Interviewer: The target is a RelE/ParE family toxin from a type II toxin-antitoxin system of Robiginitomaculaceae: MRRVKWAEKAEAEFLEAIDYISDDNPNAAEAVRQRIIETANLLGRRPIGRPGRMLNVYEKTVLKTSYILAYEVTDEEINIIRVIHSAQNWTPQNWPKD

The starting design is an antibody Fv: VH: QVQLQESGPGLVKPSETLSLTCTVSGGPLLSPRYHQGWIRQPPGKGLEWIGSIRKSGRAYYNPSLKSRVTISVDTSKNQFSLKMNSMTAADTAVYYCARARYSLDSGFNTILYIGFDYWGQGTLVTVSS VL: QSALTQPPSVSGAPGQRVAISCTGSSADIGSGNDVHWYQQLPRTAPKLLIYGNSYRASGVPDRFSGSQSGTSASLVITGLQPEDEADYFCQSGSFVRGPSVFGTGTKVTVL

Computed backbone of the complex, before any changes:
């Protein structure tokens, strides 16, 4: 079982996504918040994602949402580095530096 | 250090509109980590949340006051404002601006609402003829 | 939306334990809504004391503790000191629904 942690950019993206949805639909925002947290916790228990667009980065779609978690894996940790809306293009230039 | 300072008139006539401004210094006005809020306290009484404003600039309000309250932002001045219409004697209170903070607790992978961690000094608004 | 219910006052001698209750509906406490506590000294702005039901704000002594169960929350002060004489307010809120409901307030008197 790997410990799950969040990079600062991923934390900000998570908060921004939920705050954005909350403007008009608090119940949907709560559902998306829960699904993202559940997916993140599952990543610590099992290797359920696939290799992503960047070397040593994996991606996991958050089921029943439009969000994708991008993360790094070590022997002890899952480091979530991005929370991406699936309609948004991300590139190496958009990648968090920390 | 983050500081919040209320400004505006201390005296308002009945039926008129209160207009208050909060200036934020030492930190950003808008962020996914903060909601900016207004709270009031009638003399000798408890705290009443009036409303808060999100990163988007969209406000949300105490339902009991919603029909007569507007909160807005001016990002160029790092300020947010309160307008409250149709003031009565019952609206006499100290008015506070404050900042609510949110953070992700990585130990439990959840969002913590930290509460209003910075408050202005408060400004007394008296509604009288 | 109704205010959260708190006792109007509690008192204790120095060194004693006092507890302040905060009760609401299931829409106010629990189900994703956490309880926060504020201390207000006379003629000052409120100060955040406890957040997220049980986390102490920076600089708050260990003698202050918070807990939540069901639709109720509690603030406990152990080793009561003269400077703890103040008004205490609970508040419910969450990131999604935002801060909203304050308690009715409790005056703590140190005898």
């Amino acid at each position: 079982m790997r410990r799950v942690k969040w990079a600062e950019k991923a934390e900000a993206e998570f908060l921004e996504a939920i705050d954005y949805i909350s403007d008009d639909n608090p119940n949907a925002a709560e559902a998306v918040r829960q699904r993202i947290i559940e997916t993140a916790n599952l990543l610590g228990r099992r290797p359920i994602g696939r290799p992503g667009r960047m070397l040593n980065v994996y991606e996991k779609t958050v089921l029943k949402t439009s969000y994708i978690l991008a993360y790094e894996v070590t022997d002890e940790e899952i480091n979530i580095i991005r929370v991406i809306h699936s309609a948004q293009n991300w590139t190496p230039q958009n990648w968090p530096k920390d | 250090q983050v500081q919040l300072q209320e400004s505006g008139p201390g005296l308002v006539k009945p039926s008129e509109t209160l207009s208050l401004t909060c200036t934020v210094s030492g930190g950003p006005l808008l962020s996914p980590r903060y909601h900016q809020g207004w709270i009031r306290q009638p003399p000798g009484k408890g705290l009443e949340w009036i409303g808060s404003i999100r990163k988007s600039g969209r406000a949300y309000y105490n339902p009991s006051l919603k029909s007569r309250v507007t909160i807005s932002v001016d990002t160029s001045k790092n300020q947010f404002s309160l307008k409250m219409n149709s003031m009565t004697a019952a609206d006499t209170a100290v008015y506070y601006c404050a900042r609510a903070r949110y953070s992700l607790d990585s130990g439990f992978n959840t969002i913590l609402y930290i509460g209003f961690d910075y408050w202005g000094q408060g400004t007394l608004v008296t509604v009288s003829s | 939306q109704s205010a959260l219910t708190q006792p109007p006052s509690v008192s204790g001698a120095p060194g004693q334990r006092v507890a302040i209750s905060c009760t609401g509906s299931s829409a106010d406490i629990g189900s994703g809504n956490d309880v926060h506590w504020y201390q207000q000294l006379p003629r000052t702005a409120p100060k955040l004391l406890i957040y997220g039901n049980s986390y102490r704000a920076s600089g708050v002594p260990d003698r202050f503790s918070g807990s939540q169960s069901g639709t109720s929350a509690s603030l406990v002060i152990t080793g009561l000191q003269p400077e703890d004489e103040a008004d205490y307010f609970c508040q419910s809120g969450s990131f999604v629904r935002g801060p909203s409901v304050f308690g009715t307030g409790t005056k703590v008197t140190v005898l």

How does it sit?

Designer: It lies mostly against the target's helices. CDR-H1 meets target E11, L15, E16 and D19, and CDR-H2 faces the acidic stretch from E16 to D24. CDR-H3 reaches target W6, F14 and their neighbours, while CDR-L3 touches residues between L15 and E30. Binder residues are labelled heavy or light, numbered sequentially along each chain. All structures and binding outcomes here are computed, not measured.

Interviewer: The first candidate changes F to M at light position 95, where F packs against target L15, I18 and D19. Does the binder hold on any differently?

Designer: Yes, it is predicted to hold on better, and this becomes the running best. Light M95 touches the same residues. Heavy K55 gains a backbone hydrogen bond to target D19, while heavy R58 loses one to the target D23 backbone. These contacts don't clearly explain the gain.

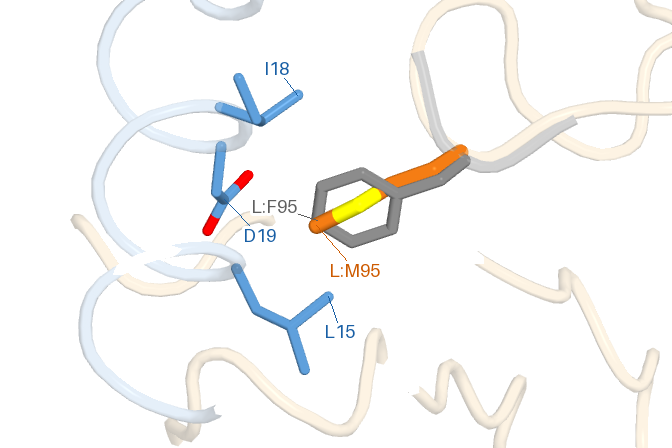
F to M at light position 95, with the old side chain gray, the new one orange and target L15, I18 and D19 blue. The close-ups each come from a single predicted structure, whose polar contacts are dashed; some don't hold up in repeat predictions, and the text doesn't count them.

Interviewer: Heavy R58 forms salt bridges with target D23 and D24. Does R to K at position 58 retain, exceed or fall short of the running best's binding?

Designer: It retains it in the prediction, so R stays. Lysine still bridges to target D24 and rests against D23, which suggests another positive side chain can serve.

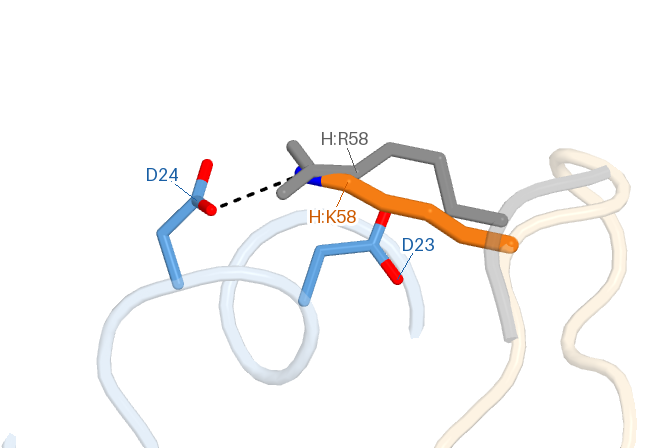
R to K at heavy position 58, with target D23 and D24.

Interviewer: Heavy T110 only grazes target R33 and I37. Tell me plainly whether T to I at position 110 helps or harms binding.

Designer: Neither, really, as modelled, and it isn't kept. Isoleucine finds no stable contact with the target, so its extra hydrophobic surface probably goes unused.

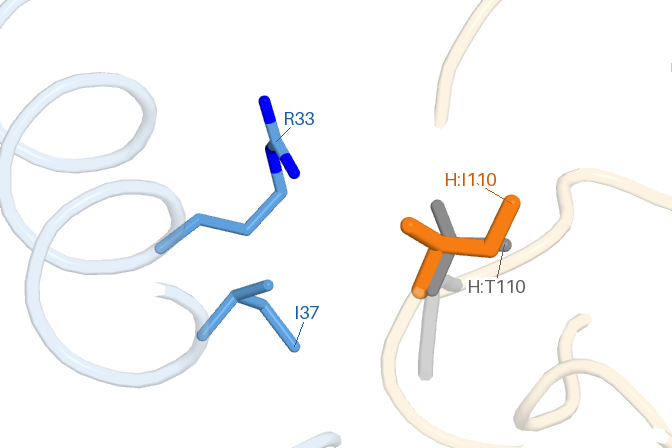
T to I at heavy position 110, with target R33 and I37.

Interviewer: Heavy S103 hydrogen-bonds to target E11. Will S to W at position 103 let the binder engage more strongly?

Designer: No, about as strongly by prediction, so S stays. Tryptophan merely brushes target E11, suggesting that the hydrogen bond is dispensable and the ring adds little.

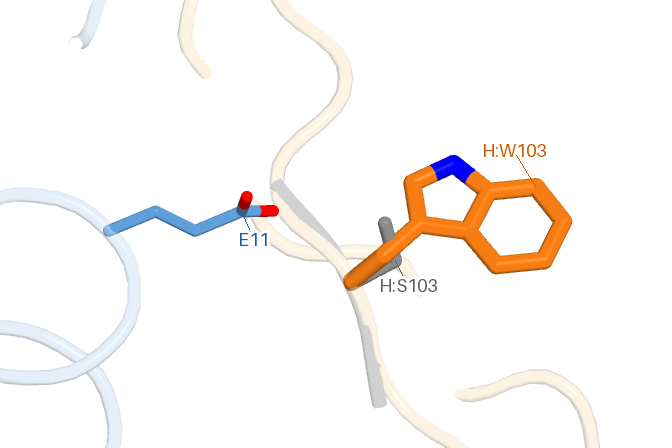
S to W at heavy position 103, with target E11.

Interviewer: Heavy L104 rests against target W6, E11 and F14, and its backbone hydrogen-bonds to E11. After L to P at position 104, how well does the design bind?

Designer: Less well than before, the prediction says, so L stays. Proline still touches target E11 but loses W6, F14 and the hydrogen bond, and heavy I111 comes off target R33. Lost packing against the aromatic rings is a likely cause, and proline may also constrain the loop.

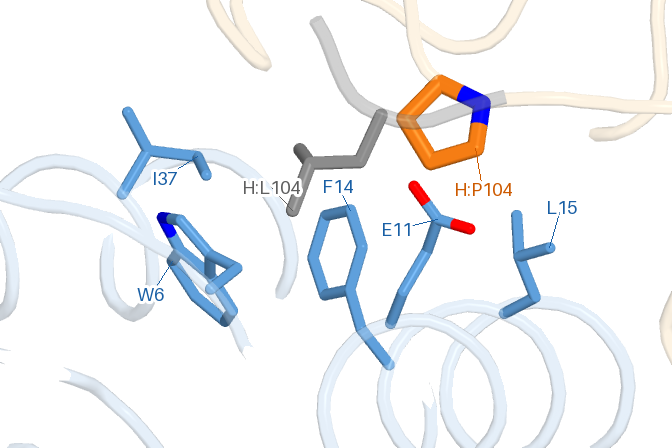
L to P at heavy position 104, with target W6, E11, F14, L15 and I37.

Interviewer: Heavy N109 hydrogen-bonds to target W6 and N41. How does N to F at position 109 compare with the running best in affinity?

Designer: Its computed affinity matches closely, and N stays. Phenylalanine lies against target V4 and N41, so packing may offset the lost hydrogen bonds.

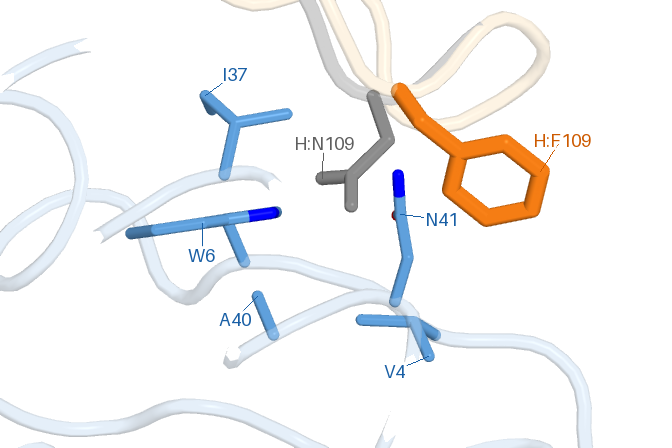
N to F at heavy position 109, with target V4, W6, I37, A40 and N41.

Interviewer: Light V96 sits against target P26, A29 and E30. If we swap V to I at position 96, does the hold change?

Designer: Yes, the modelled hold improves, making this the running best. Isoleucine keeps those contacts and reaches target I18, its extra carbon probably filling spare room. Elsewhere, heavy P32 picks up target A12, heavy I111 meets target I18, and light R97 meets target P26.

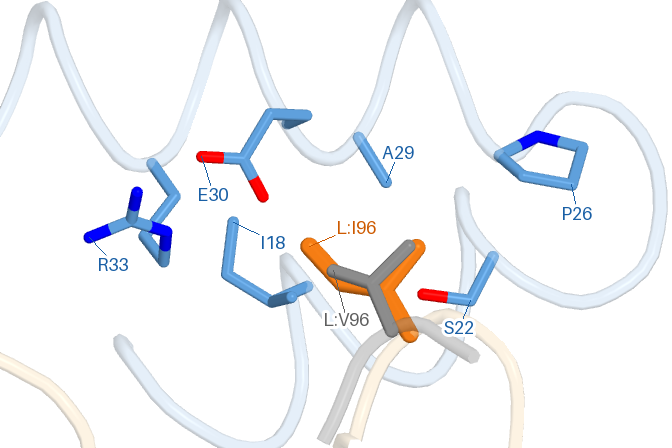
V to I at light position 96, with target I18, P26, A29 and E30 among the residues shown.

Interviewer: Heavy R54 forms salt bridges with target D19 and D23, and heavy R58 with D23 and D24. With R to Q at both positions 54 and 58, is binding retained, exceeded or reduced?

Designer: It is predicted to fall far short, so both arginines stay. The binder can't be placed reliably, leaving no new contacts to describe. Removing two positive charges opposite an acidic patch is the likely cause, though neither mutation can be blamed alone.

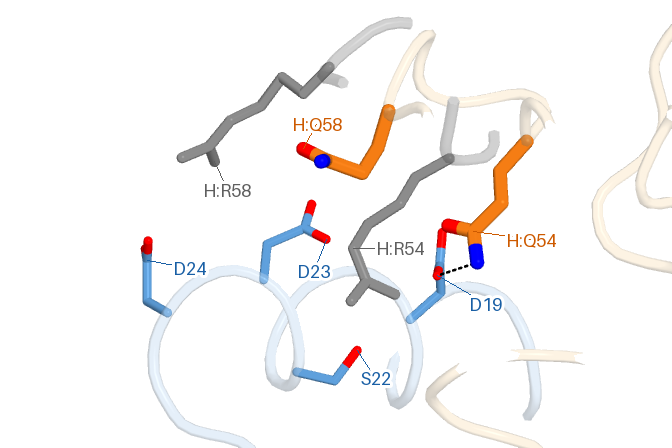
R to Q at heavy positions 54 and 58, with target D19, S22, D23 and D24.

Interviewer: The next candidate pairs L to I at heavy position 104 with T to D at heavy position 110. The leucine contacts target W6, E11 and F14; the threonine now hydrogen-bonds to target R33 and touches I37. Does the pair help or harm?

Designer: It helps predicted binding greatly, and both mutations enter the running best. Heavy I104 adds target L15 to its packing, though the backbone bond to E11 goes. Heavy D110 forms a salt bridge with target R33 and still touches I37. Heavy Y102 gains target L15, heavy N109 gains target A40, and light R97 bridges to target E30. Better hydrophobic fit and charge pairing may both contribute, but their shares can't be separated.

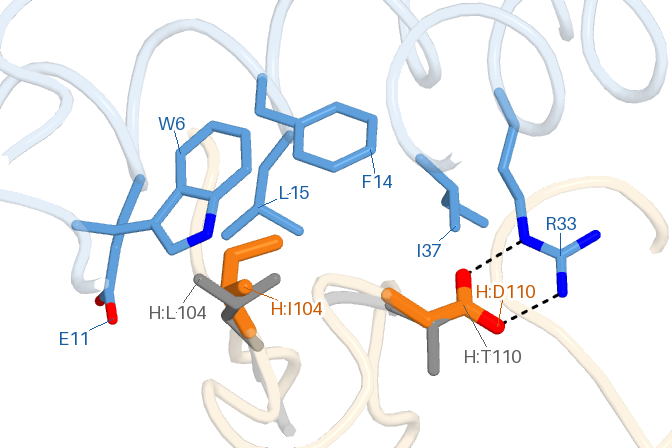
L to I at heavy position 104 and T to D at heavy position 110, with target W6, E11, F14, L15, R33 and I37.

Interviewer: Light M95 now touches target L15 and D19. Will reverting M to F at position 95 make the binder engage more strongly?

Designer: No, it is expected to engage about as strongly, and M stays. Phenylalanine adds target I18 without evident benefit. Methionine's earlier advantage seems to depend on the surrounding residues.

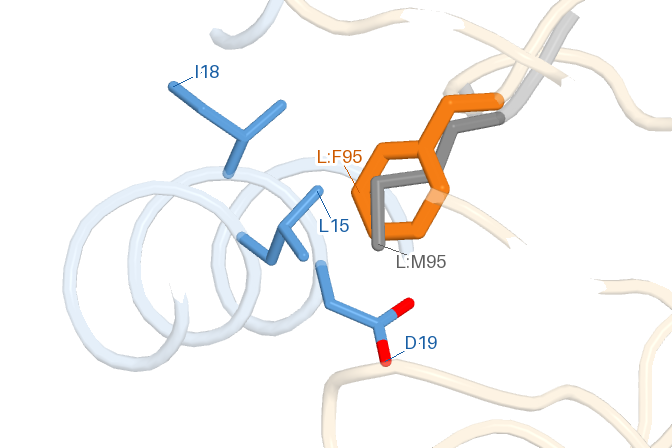
M to F at light position 95, with target L15, I18 and D19.

Interviewer: Heavy R33 makes a salt bridge with target E11 and a hydrogen bond to the target E8 backbone. After R to Q at heavy position 33, how well does it bind?

Designer: Probably about as well, going by the prediction, so R stays. Glutamine loses both interactions and only skims target A12 and L15. Those polar contacts apparently contribute little overall.

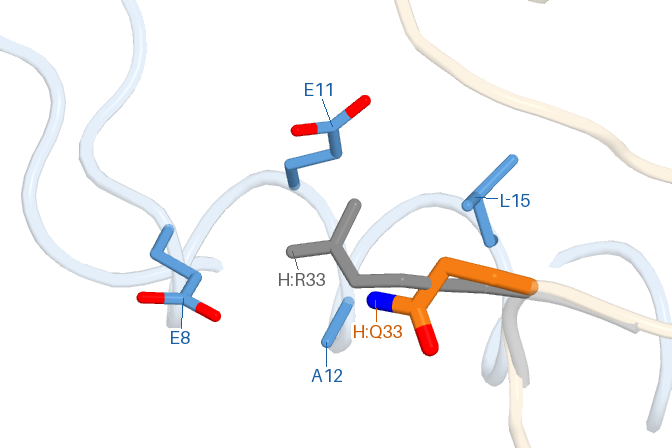
R to Q at heavy position 33, with target E8, E11, A12 and L15.

Interviewer: Take K to Y at heavy position 55 together with M to F at light position 95. The lysine bridges to target E16 and bonds through its backbone to D19; the methionine touches target L15 and D19. How does affinity compare?

Designer: Predicted affinity closely matches the running best, and neither mutation is kept. Tyrosine loses the salt bridge but keeps the backbone bond and packing against target E16, while phenylalanine again adds target I18. That bridge looks dispensable, at least in this pairing.

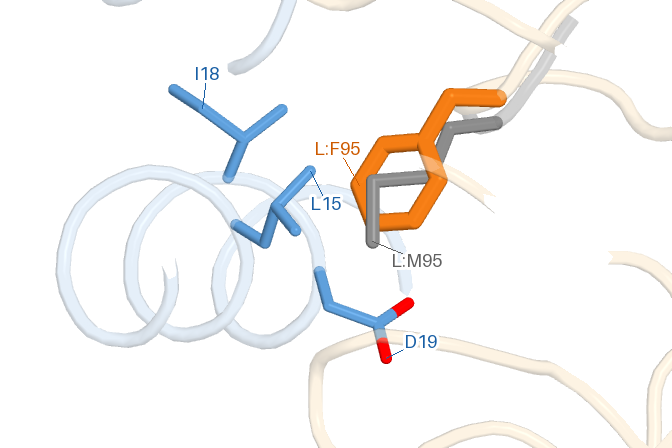
M to F at light position 95, with target L15, I18 and D19.

Interviewer: Heavy R54 touches target S22 besides bridging to D19 and D23. Does R to K at position 54 change the hold?

Designer: Not really; the computed hold is much the same, and R stays. Lysine keeps both bridges and hydrogen-bonds to target S22, although some other contacts go, including heavy R58's bridge to target D23. Positive charge probably matters more here than arginine's shape.

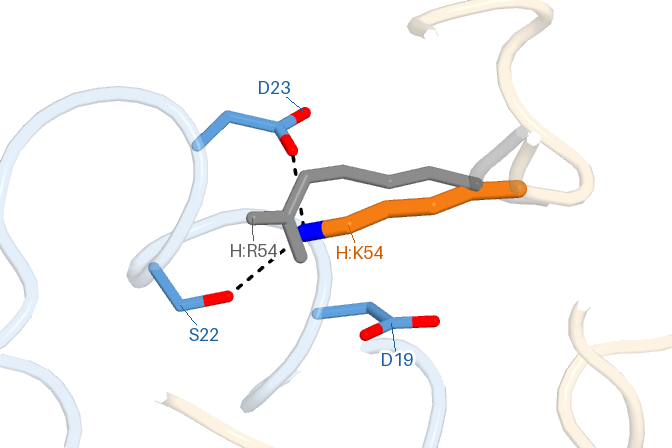
R to K at heavy position 54, with target D19, S22 and D23.

Interviewer: Light R97 touches target P26, hydrogen-bonds to N27 and bridges to E30. Does R to I at position 97 retain, exceed or fall short of the running best's binding?

Designer: It retains it, as modelled, and isn't carried forward. Isoleucine makes no lasting target contact, so the arginine's interactions seem to add little, perhaps because water competes for them.

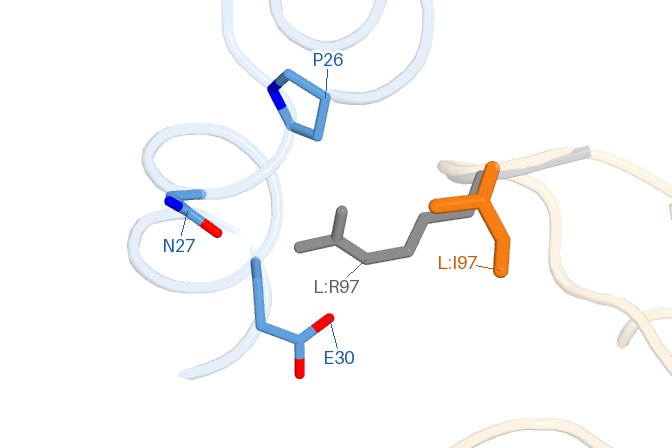
R to I at light position 97, with target P26, N27 and E30.

Interviewer: Heavy F108 brushes target I37 and N41, and light S94 has no consistent target contact. Does F to T at heavy position 108, with S to H at light position 94, help or harm?

Designer: Neither, by prediction, so the running best stands. Threonine grazes the same residues and histidine just reaches target E30. Both positions appear peripheral.

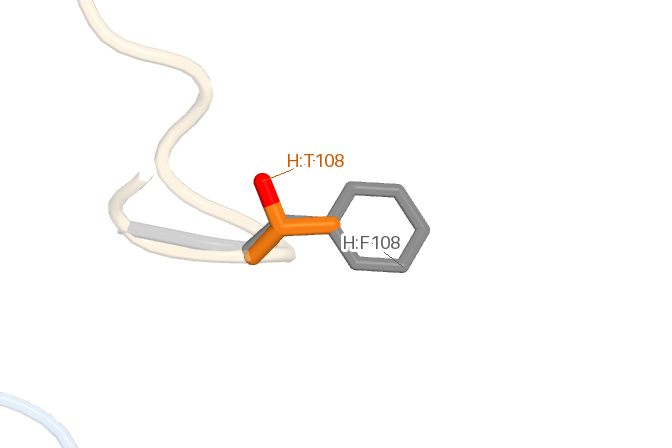
F to T at heavy position 108, with no target residue near enough to be drawn.

Interviewer: Heavy I104 packs against target W6, E11, F14 and L15. Will I to Y at position 104 let the binder engage more strongly?

Designer: No, far less strongly in the prediction, so I stays. Tyrosine trades target L15 for I37. Heavy Y102 also loses target L15, and heavy N109 loses target V4 and its hydrogen bond to W6. The ring is probably too bulky and displaces its neighbours.

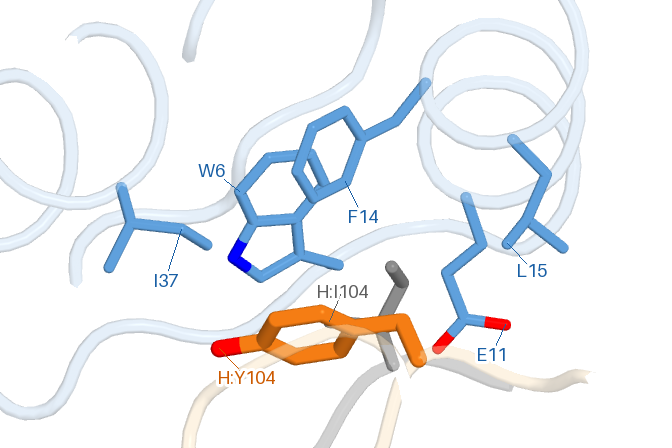
I to Y at heavy position 104, with target W6, E11, F14, L15 and I37.

Interviewer: From that same isoleucine, against target W6, E11, F14 and L15, how well does the design bind after I to R at heavy position 104?

Designer: It is predicted to bind far less well, and the mutation is dropped. Arginine gains a salt bridge and a backbone hydrogen bond to target E11, yet both it and heavy Y102 lose target L15, and CDR-H1 loses contacts with target E8 and A12. A long, charged side chain probably fits this largely hydrophobic spot poorly.

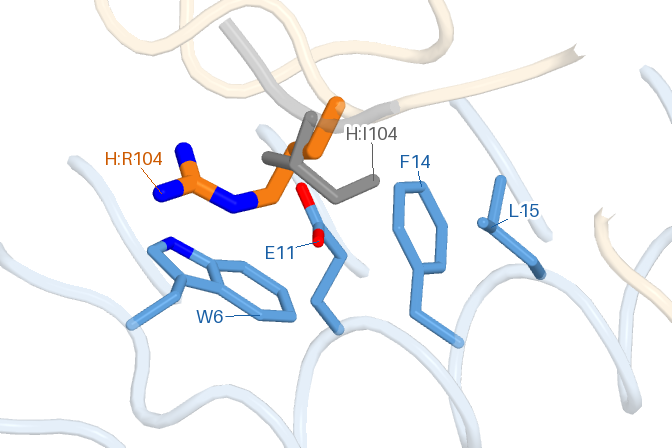
I to R at heavy position 104, with target W6, E11, F14 and L15.

Interviewer: Which design is best overall?

Designer: The one carrying light M95, light I96, heavy I104 and heavy D110: VH: QVQLQESGPGLVKPSETLSLTCTVSGGPLLSPRYHQGWIRQPPGKGLEWIGSIRKSGRAYYNPSLKSRVTISVDTSKNQFSLKMNSMTAADTAVYYCARARYSIDSGFNDILYIGFDYWGQGTLVTVSS VL: QSALTQPPSVSGAPGQRVAISCTGSSADIGSGNDVHWYQQLPRTAPKLLIYGNSYRASGVPDRFSGSQSGTSASLVITGLQPEDEADYFCQSGSMIRGPSVFGTGTKVTVL

It is predicted to bind far better than the starting design, with a confidently modelled interface.

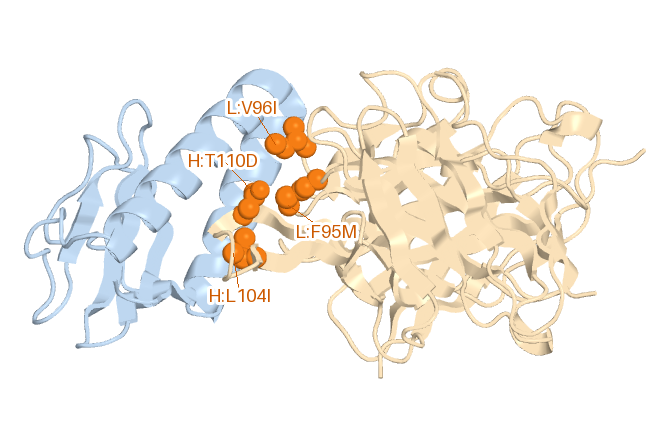
The whole final complex, with the target pale blue, the binder pale orange and side chains that differ from the start as orange spheres.

Interviewer: What does this target want from a binder?

Designer: The predictions favor well-fitted hydrophobic packing flanked by complementary charges. They favor isoleucine at heavy 104, against target W6, F14 and L15, together with aspartate at heavy 110, opposite target R33, a benefit seen only as a pair. Light 96 does better with isoleucine reaching target I18, and light 95 takes methionine or, in the final setting, phenylalanine. Heavy 54 and 58 suit positive side chains facing target D19, D23 and D24, with lysine tolerated at either one singly.

They argue against neutralizing both of those positions, and against proline, tyrosine or arginine at heavy 104. Salt bridges are not equally valuable, either: those from heavy R33 and light R97 can go with little predicted change, and a new one at heavy 104 doesn't rescue a side chain that appears to fit poorly.